Engineer: The target is Immunity protein 42 from Flavobacteriaceae.

Target sequence: MIVGNKKSFAVEFTQSESNPKMGYGKVWIQNEFYGTKEDLIYFQGYLISLLDELINTKEIDFEFEKLSDSELFECFENKPNRDDYLIRGATFTDDFIAYGFEKNGDVNLIWKIRNDKEILFSDLIDYETEIKFCHTEKLEIENIKSELQEKNSL

Starting minibinder: GRRRRRRRRRLRDLLRFARNPIGEIRLFAADPDASDEDKAEFAARKLPLLLRRVRRVRARLREDR

Computed backbone of the complex, before any changes:
Amino acid sequence: MIVGNKKSFAVEFTQSESNPKMGYGKVWIQNEFYGTKEDLIYFQGYLISLLDELINTKEIDFEFEKLSDSELFECFENKPNRDDYLIRGATFTDDFIAYGFEKNGDVNLIWKIRNDKEILFSDLIDYETEIKFCHTEKLEIENIKSELQEKNSL
Amino acid sequence: GRRRRRRRRRLRDLLRFARNPIGEIRLFAADPDASDEDKAEFAARKLPLLLRRVRRVRARLREDR
């Protein structure tokens, strides 16, 4: 099932038949997906919690506004106390390193897949290794979160 | 230089590890509608992923020696 638009922001998920509070899910931002649909998750603590984390990203500090995407990723990776922008996620996003921030009412996400030998999920085996930089309106994430909780009982 | 950046990266990875497992367990354990059987099955499914996370942190620490 897909709620939203993959070209801007969407949640793709499948509820377990035995327990609809559990299942599989990932997010889409500008036709890029973040997370794996092969990890069994508790939707409220994993998927909804991720949406809350994205909604609550901090506004980017002035000193970073002029940097390119790759410069931002390297800056966040190498600066002390970059926890302010770190996207924590959960086990279904644990194959990625991700940073998020707000700029001009948009939520921005910069991520890459981890370069190690422990890919456990088949939907990530061929995932591109380049840094991804995507953004979407905060209001769109909020509306999709509300729809998931009200109409899909997540 | 590089040694300082490697130490800070290791610390960030350890902090991320410690925060994620606790949050995942606490949220599901607090669900009044989940049976004890559901909670046990969920924990069993998550154990390999948590062990993988420990291995990733240990590998990172070895690389940064």
């Amino acid at each position: 099932m897909i709620v939203g638009n993959k070209k801007s922001f969407a949640v793709e998920f499948t509820q377990s038949e035995s327990n609809p509070k559990m299942g599989y899910g990932k997010v889409w931002i500008q036709n890029e997906f973040y997370g794996t649909k092969e990890d069994l998750i508790y939707f409220q603590g994993y998927l909804i919690s991720l949406l809350d984390e994205l909604i609550n990203t901090k506004e980017i500090d002035f000193e970073f506004e002029k940097l390119s995407d790759s410069e931002l990723f390297e800056c966040f990776e190498n600066k002390p106390n970059r926890d302010d922008y770190l996207i924590r996620g959960a086990t279904f996003t644990d194959d990625f390193i991700a940073y998020g921030f707000e700029k001009n009412g948009d939520v921005n996400l910069i991520w890459k897949i981890r370069n190690d030998k422990e890919i456990l999920f088949s939907d990530l085996i061929d995932y591109e290794t380049e840094i991804k930089f995507c953004h979407t309106e905060k209001l769109e994430i909020e509306n999709i979160k509300s729809e998931l909780q009200e109409k899909n009982s997540l | 230089g590089r040694r300082r950046r490697r130490r800070r990266r290791r610390l960030r990875d350890l902090l991320r590890f410690a925060r994620n497992p606790i949050g995942e367990i606490r949220l599901f354990a607090a669900d009044p509608d989940a049976s004890d059987e559901d909670k046990a099955e969920f924990a069993a499914r998550k154990l390999p992923l948590l062990l993988r996370r420990v291995r990733r942190v240990r590998a990172r620490l070895r690389e940064d020696r």

Analyst: All structures and outcomes here are computed predictions, with no binding measurements behind them.

Engineer: E24, in the binder's first helix, has no reliable contacts, as the starting design has no settled pose. Is E24D likely to gain or lose affinity?

Analyst: Likely neither. The pose stays uncertain, so the start remains the running best.

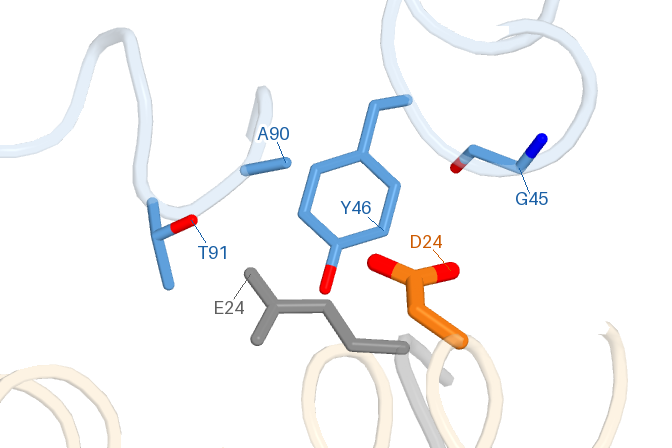
E24D near target Y46 and T91, with old side chains gray, new ones orange and target residues blue. These views use one predicted model apiece and draw its polar contacts as dashes; the text follows the consensus of the predictions, so the two can differ.

Engineer: R19 and L27 in the first helix and R55 in the second also lack defined partners. Is R19K+L27V+R55L an improvement or a regression?

Analyst: Neither; it is predicted to perform on par, still without a dependable pose.

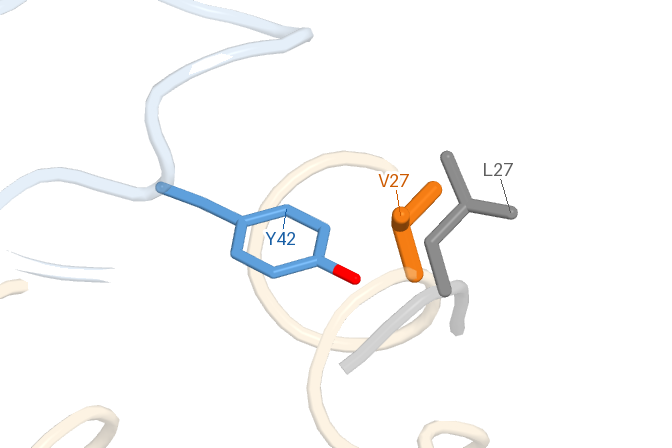
L27V near target Y42.

Engineer: R45, in the second helix, has no defined partner either. How does R45A affect the bound state?

Analyst: The modelled bound state is greatly stabilised, and this becomes the running best. A pose emerges with A45 against target L40. A small nonpolar side chain probably lets the helix settle where a long, charged one could not.

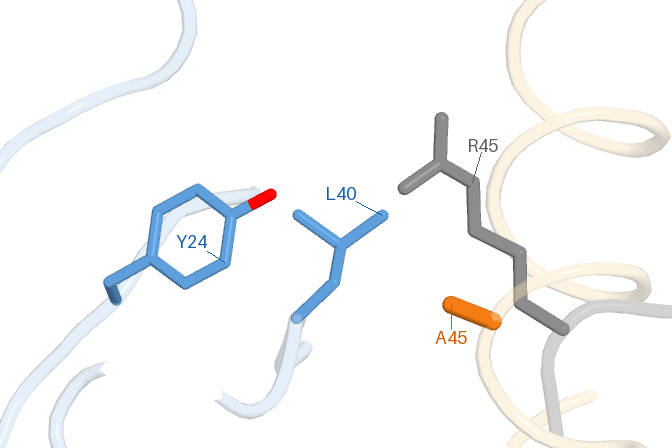
R45A beside target Y24 and L40.

Engineer: Binder loop residue D33 forms a salt bridge with target K21, and second-helix D38 hydrogen-bonds to target S18 and N19. What does D33E+D38S mean for engagement?

Analyst: Probably much weaker engagement. E33 keeps the salt bridge but loses a backbone hydrogen bond to target N19, while S38 only grazes target N19 and M22. The lost bonds may explain it, though either mutation could be responsible.

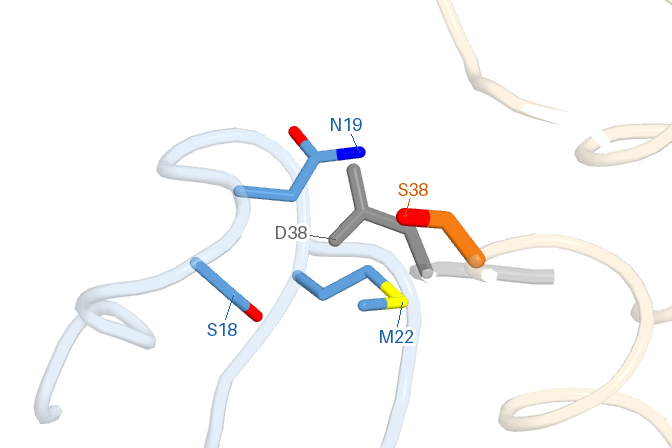
D38S beside target S18, N19 and M22.

Engineer: Binder A34, in the loop, brushes target N19, and second-helix P48 brushes target L120. Would A34W+P48N make a poorer binder?

Analyst: Yes, a far poorer one is predicted, with no reliable pose. Tryptophan may crowd the target's loop, or replacing proline may reshape the helix.

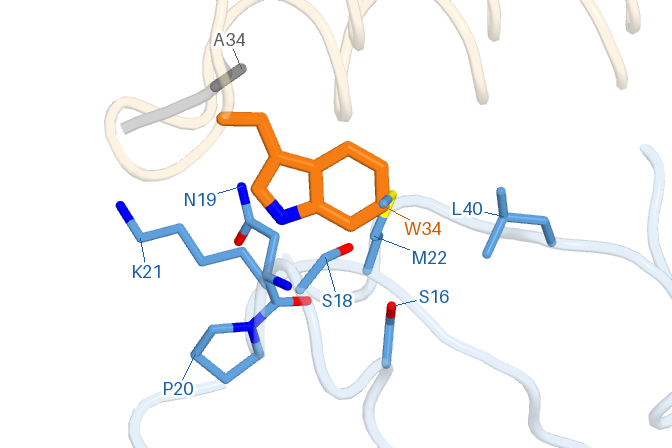
A34W near target N19, K21 and M22.

Engineer: L14, in the binder's first helix, makes no consistent target contact. Does L14F gain or lose affinity?

Analyst: Affinity probably holds. The ring finds no partner either, and the running best stands.

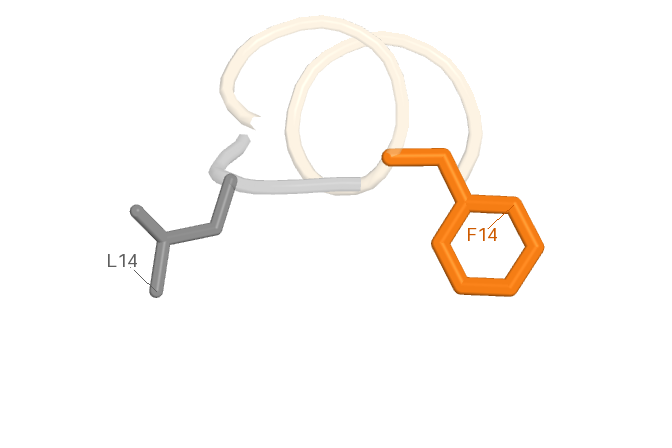
L14F, with no target residue close enough to draw.

Engineer: At that same noncontacting leucine, is L14I an improvement or a regression?

Analyst: Neither, by prediction, although binder R19 loses a hydrogen bond to target S49. Position 14 seems tolerant of hydrophobic swaps, so leucine stays.

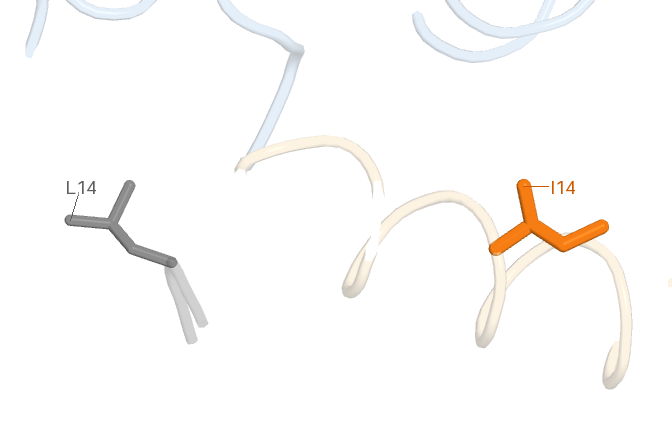
L14I, with no target residue close enough to draw.

Engineer: Binder A45 rests on target L40. What does A45F do to the bound state?

Analyst: The computed bound state is strongly destabilised. F45 reaches target D39 as well as L40, but the pose shifts and first-helix contacts with target Y46 and T91 are lost. Like arginine, phenylalanine appears too large here.

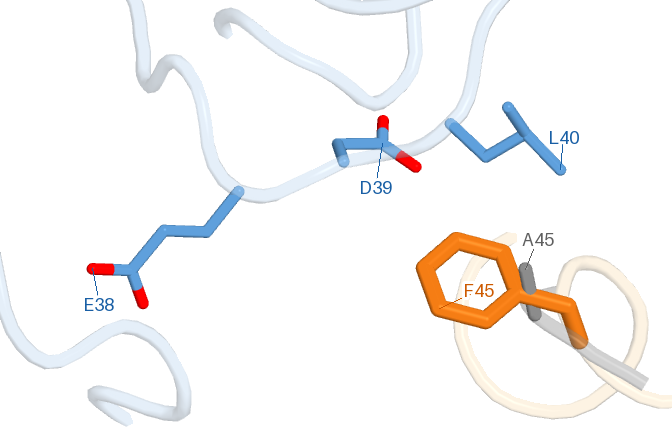
A45F beside target D39 and L40.

Engineer: Binder K46, in the second helix, forms a salt bridge with target D39 and hydrogen-bonds to target T91 and the L40 backbone. What follows from K46Q?

Analyst: Probably much weaker engagement. Glutamine hydrogen-bonds to all three and to target Y46, but the salt bridge goes and the pose moves. The positive charge seems to matter more than extra neutral bonds.

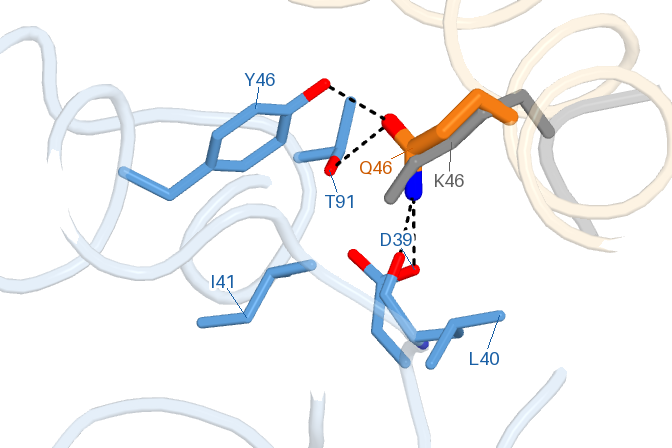
K46Q among target D39, L40, Y46 and T91.

Engineer: In the binder's first helix, N20 has no steady partner and L27 lies against target Y42 and Y46. Would N20Y+L27D make a poorer binder?

Analyst: No, it is predicted to be better, and becomes the running best. Y20 lies on target G89 and A90, hydrogen-bonding to the G89 backbone. D27 keeps both tyrosine contacts and adds a hydrogen bond to target Y46. Either new bond could help anchor the helix.

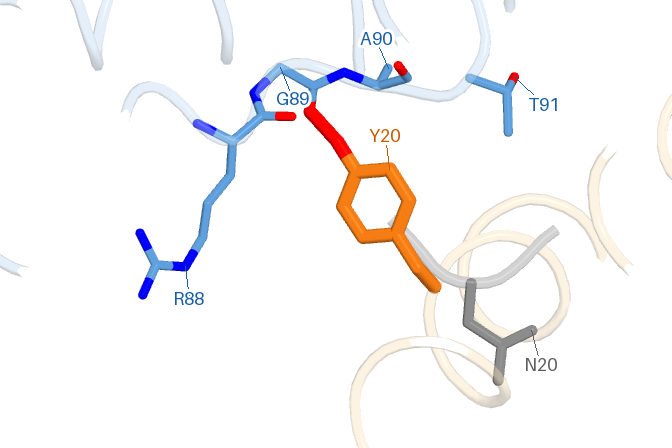
N20Y beside target G89, A90 and T91.

Engineer: Binder F28, in the first helix, touches target M22 and Y42. In the second, L49 nestles among target T91, D94, L120 and F121, and R53 pairs with target D94. Does F28Y+L49K+R53V gain or lose affinity?

Analyst: It likely loses a great deal, and no dependable pose remains. Putting a charge in a largely hydrophobic patch and removing a salt bridge are both plausible causes; the added hydroxyl could also contribute.

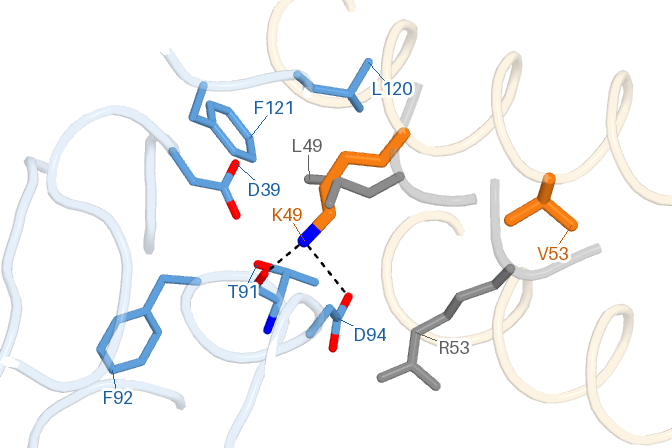
L49K and R53V near target D94, L120 and F121.

Engineer: Binder loop residue D31 pairs with target K21 and hydrogen-bonds to target Y42; second-helix R56 pairs with target D94 and D116. Is D31M+R56W an improvement or a regression?

Analyst: A large predicted regression. The pose shifts, with M31 touching only target Y42 and W56 meeting target D116 and K117. These contacts apparently cannot replace the salt bridges at both sites.

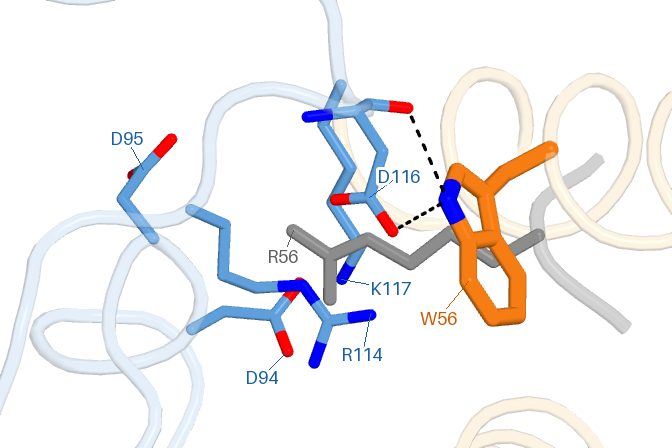
R56W near target D94, D116 and K117.

Engineer: Binder F42, in the second helix, sits against target L40, I41 and Y42. How does F42W affect the bound state?

Analyst: It is sharply destabilised in the model, leaving no trustworthy pose. The double ring is probably too bulky for this site.

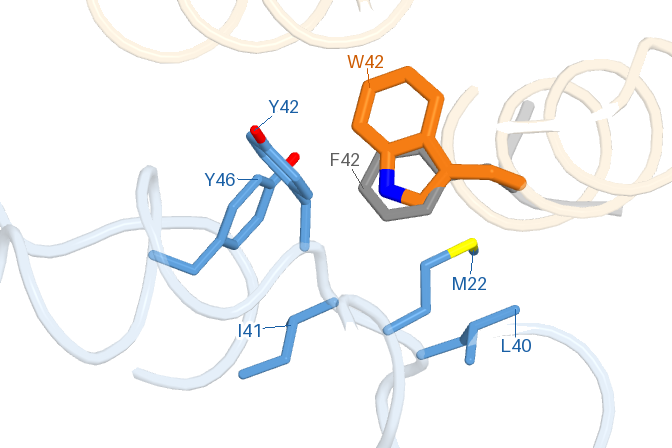
F42W near target L40, I41 and Y42.

Engineer: With F42 on those same three target residues, what does F42V mean for engagement?

Analyst: Probably far weaker engagement. Valine touches target M22 and L40 but misses I41 and Y42, and the binder shifts. It seems too short to fill the space.

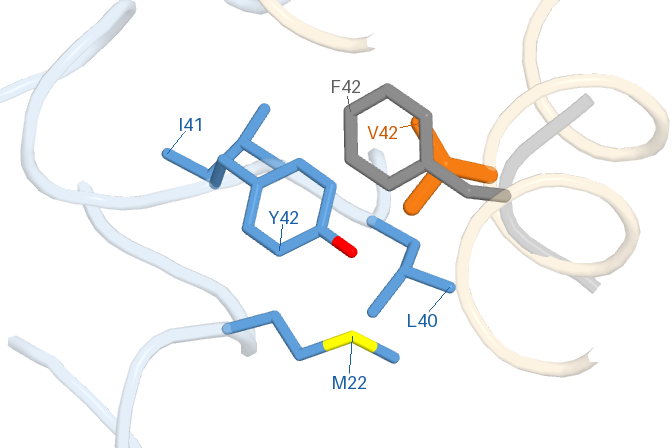
F42V near target M22, L40, I41 and Y42.

Engineer: Binder F28 still touches target M22 and Y42, L49 the patch around target L120, and R53 target D94. Would F28A+L49Q+R53Y make a poorer binder?

Analyst: Yes, a much poorer one is expected. A28 loses target M22, and Y53 has no stable partner. Q49 still meets target L120 and F121 and hydrogen-bonds to the T91 backbone. Reduced hydrophobic packing and the missing salt bridge may both count.

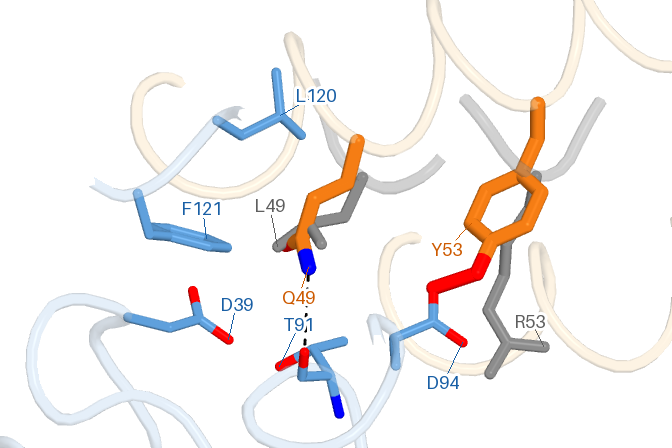
L49Q and R53Y near target T91, D94 and L120.

Engineer: Binder R9, in a loop, has no regular contact, first-helix G23 hydrogen-bonds through its backbone to target Y46, and F42 sits on target L40, I41 and Y42. Does R9I+G23R+F42Y gain or lose affinity?

Analyst: It likely gains, and becomes the running best. I9 has no steady partner, and R23 only skims target Y46. Binder Y42 keeps the ring's packing and adds a hydrogen bond to the backbone of target Y42. That is a plausible cause, though no design isolates it.

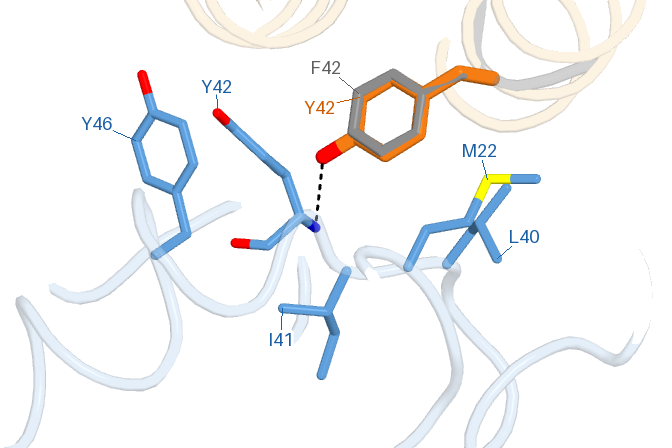
F42Y beside target L40, I41 and Y42.

Engineer: Binder R2, near the N-terminus, and second-helix R60 have no lasting contacts, while R56 pairs with target D94 and D116. Is R2E+R56A+R60Q an improvement or a regression?

Analyst: A large predicted regression. E2 and Q60 remain without partners, A56 merely brushes target D116 and K117, and binder L49 loses target D94 and L120. Losing R56's salt bridges is the likeliest reason, although the binder's net charge also falls.

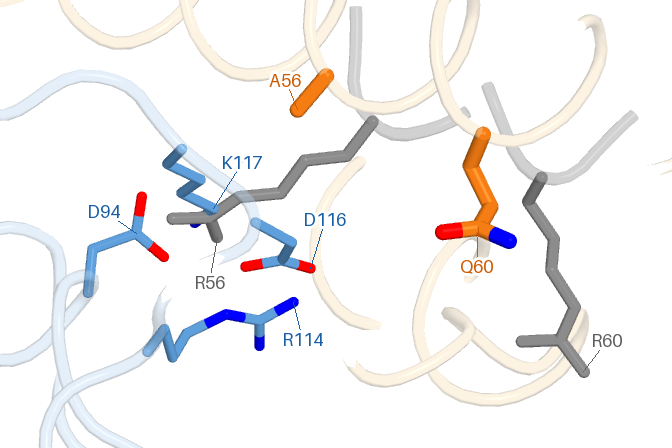
R56A and R60Q near target D94, R114 and D116.

Engineer: Which design is best overall, and what does this target want?

Analyst: The best carries R9I+N20Y+G23R+L27D+F42Y+R45A. It is predicted to bind far better than the start, with a confidently modelled interface.

Final sequence: GRRRRRRRIRLRDLLRFARYPIREIRDFAADPDASDEDKAEYAAAKLPLLLRRVRRVRARLREDR

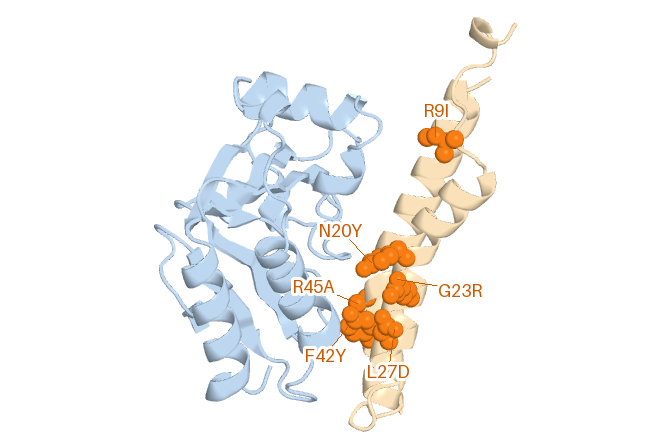
The final complex, with the target pale blue, the binder pale orange and changed side chains as orange spheres.

Analyst: The predictions favor a close fit around target L40: alanine at binder position 45, and a single aromatic ring at 42, where the best design has tyrosine. They also favor lysine at binder position 46, facing target D39.

Evidence from combined mutations supports hydrophobic binder residues F28 against target M22 and Y42, and L49 against target L120 and F121. It also supports binder aspartates at 31, 33 and 38 along the target's N19 to M22 loop, and arginines at 53 and 56 facing target D94 and D116. Binder Y20 and D27, introduced together, both meet target Y46 in the final model.

The changes to avoid are bulk at binder position 45, a much larger or smaller side chain at 42, and trading salt bridges for neutral contacts.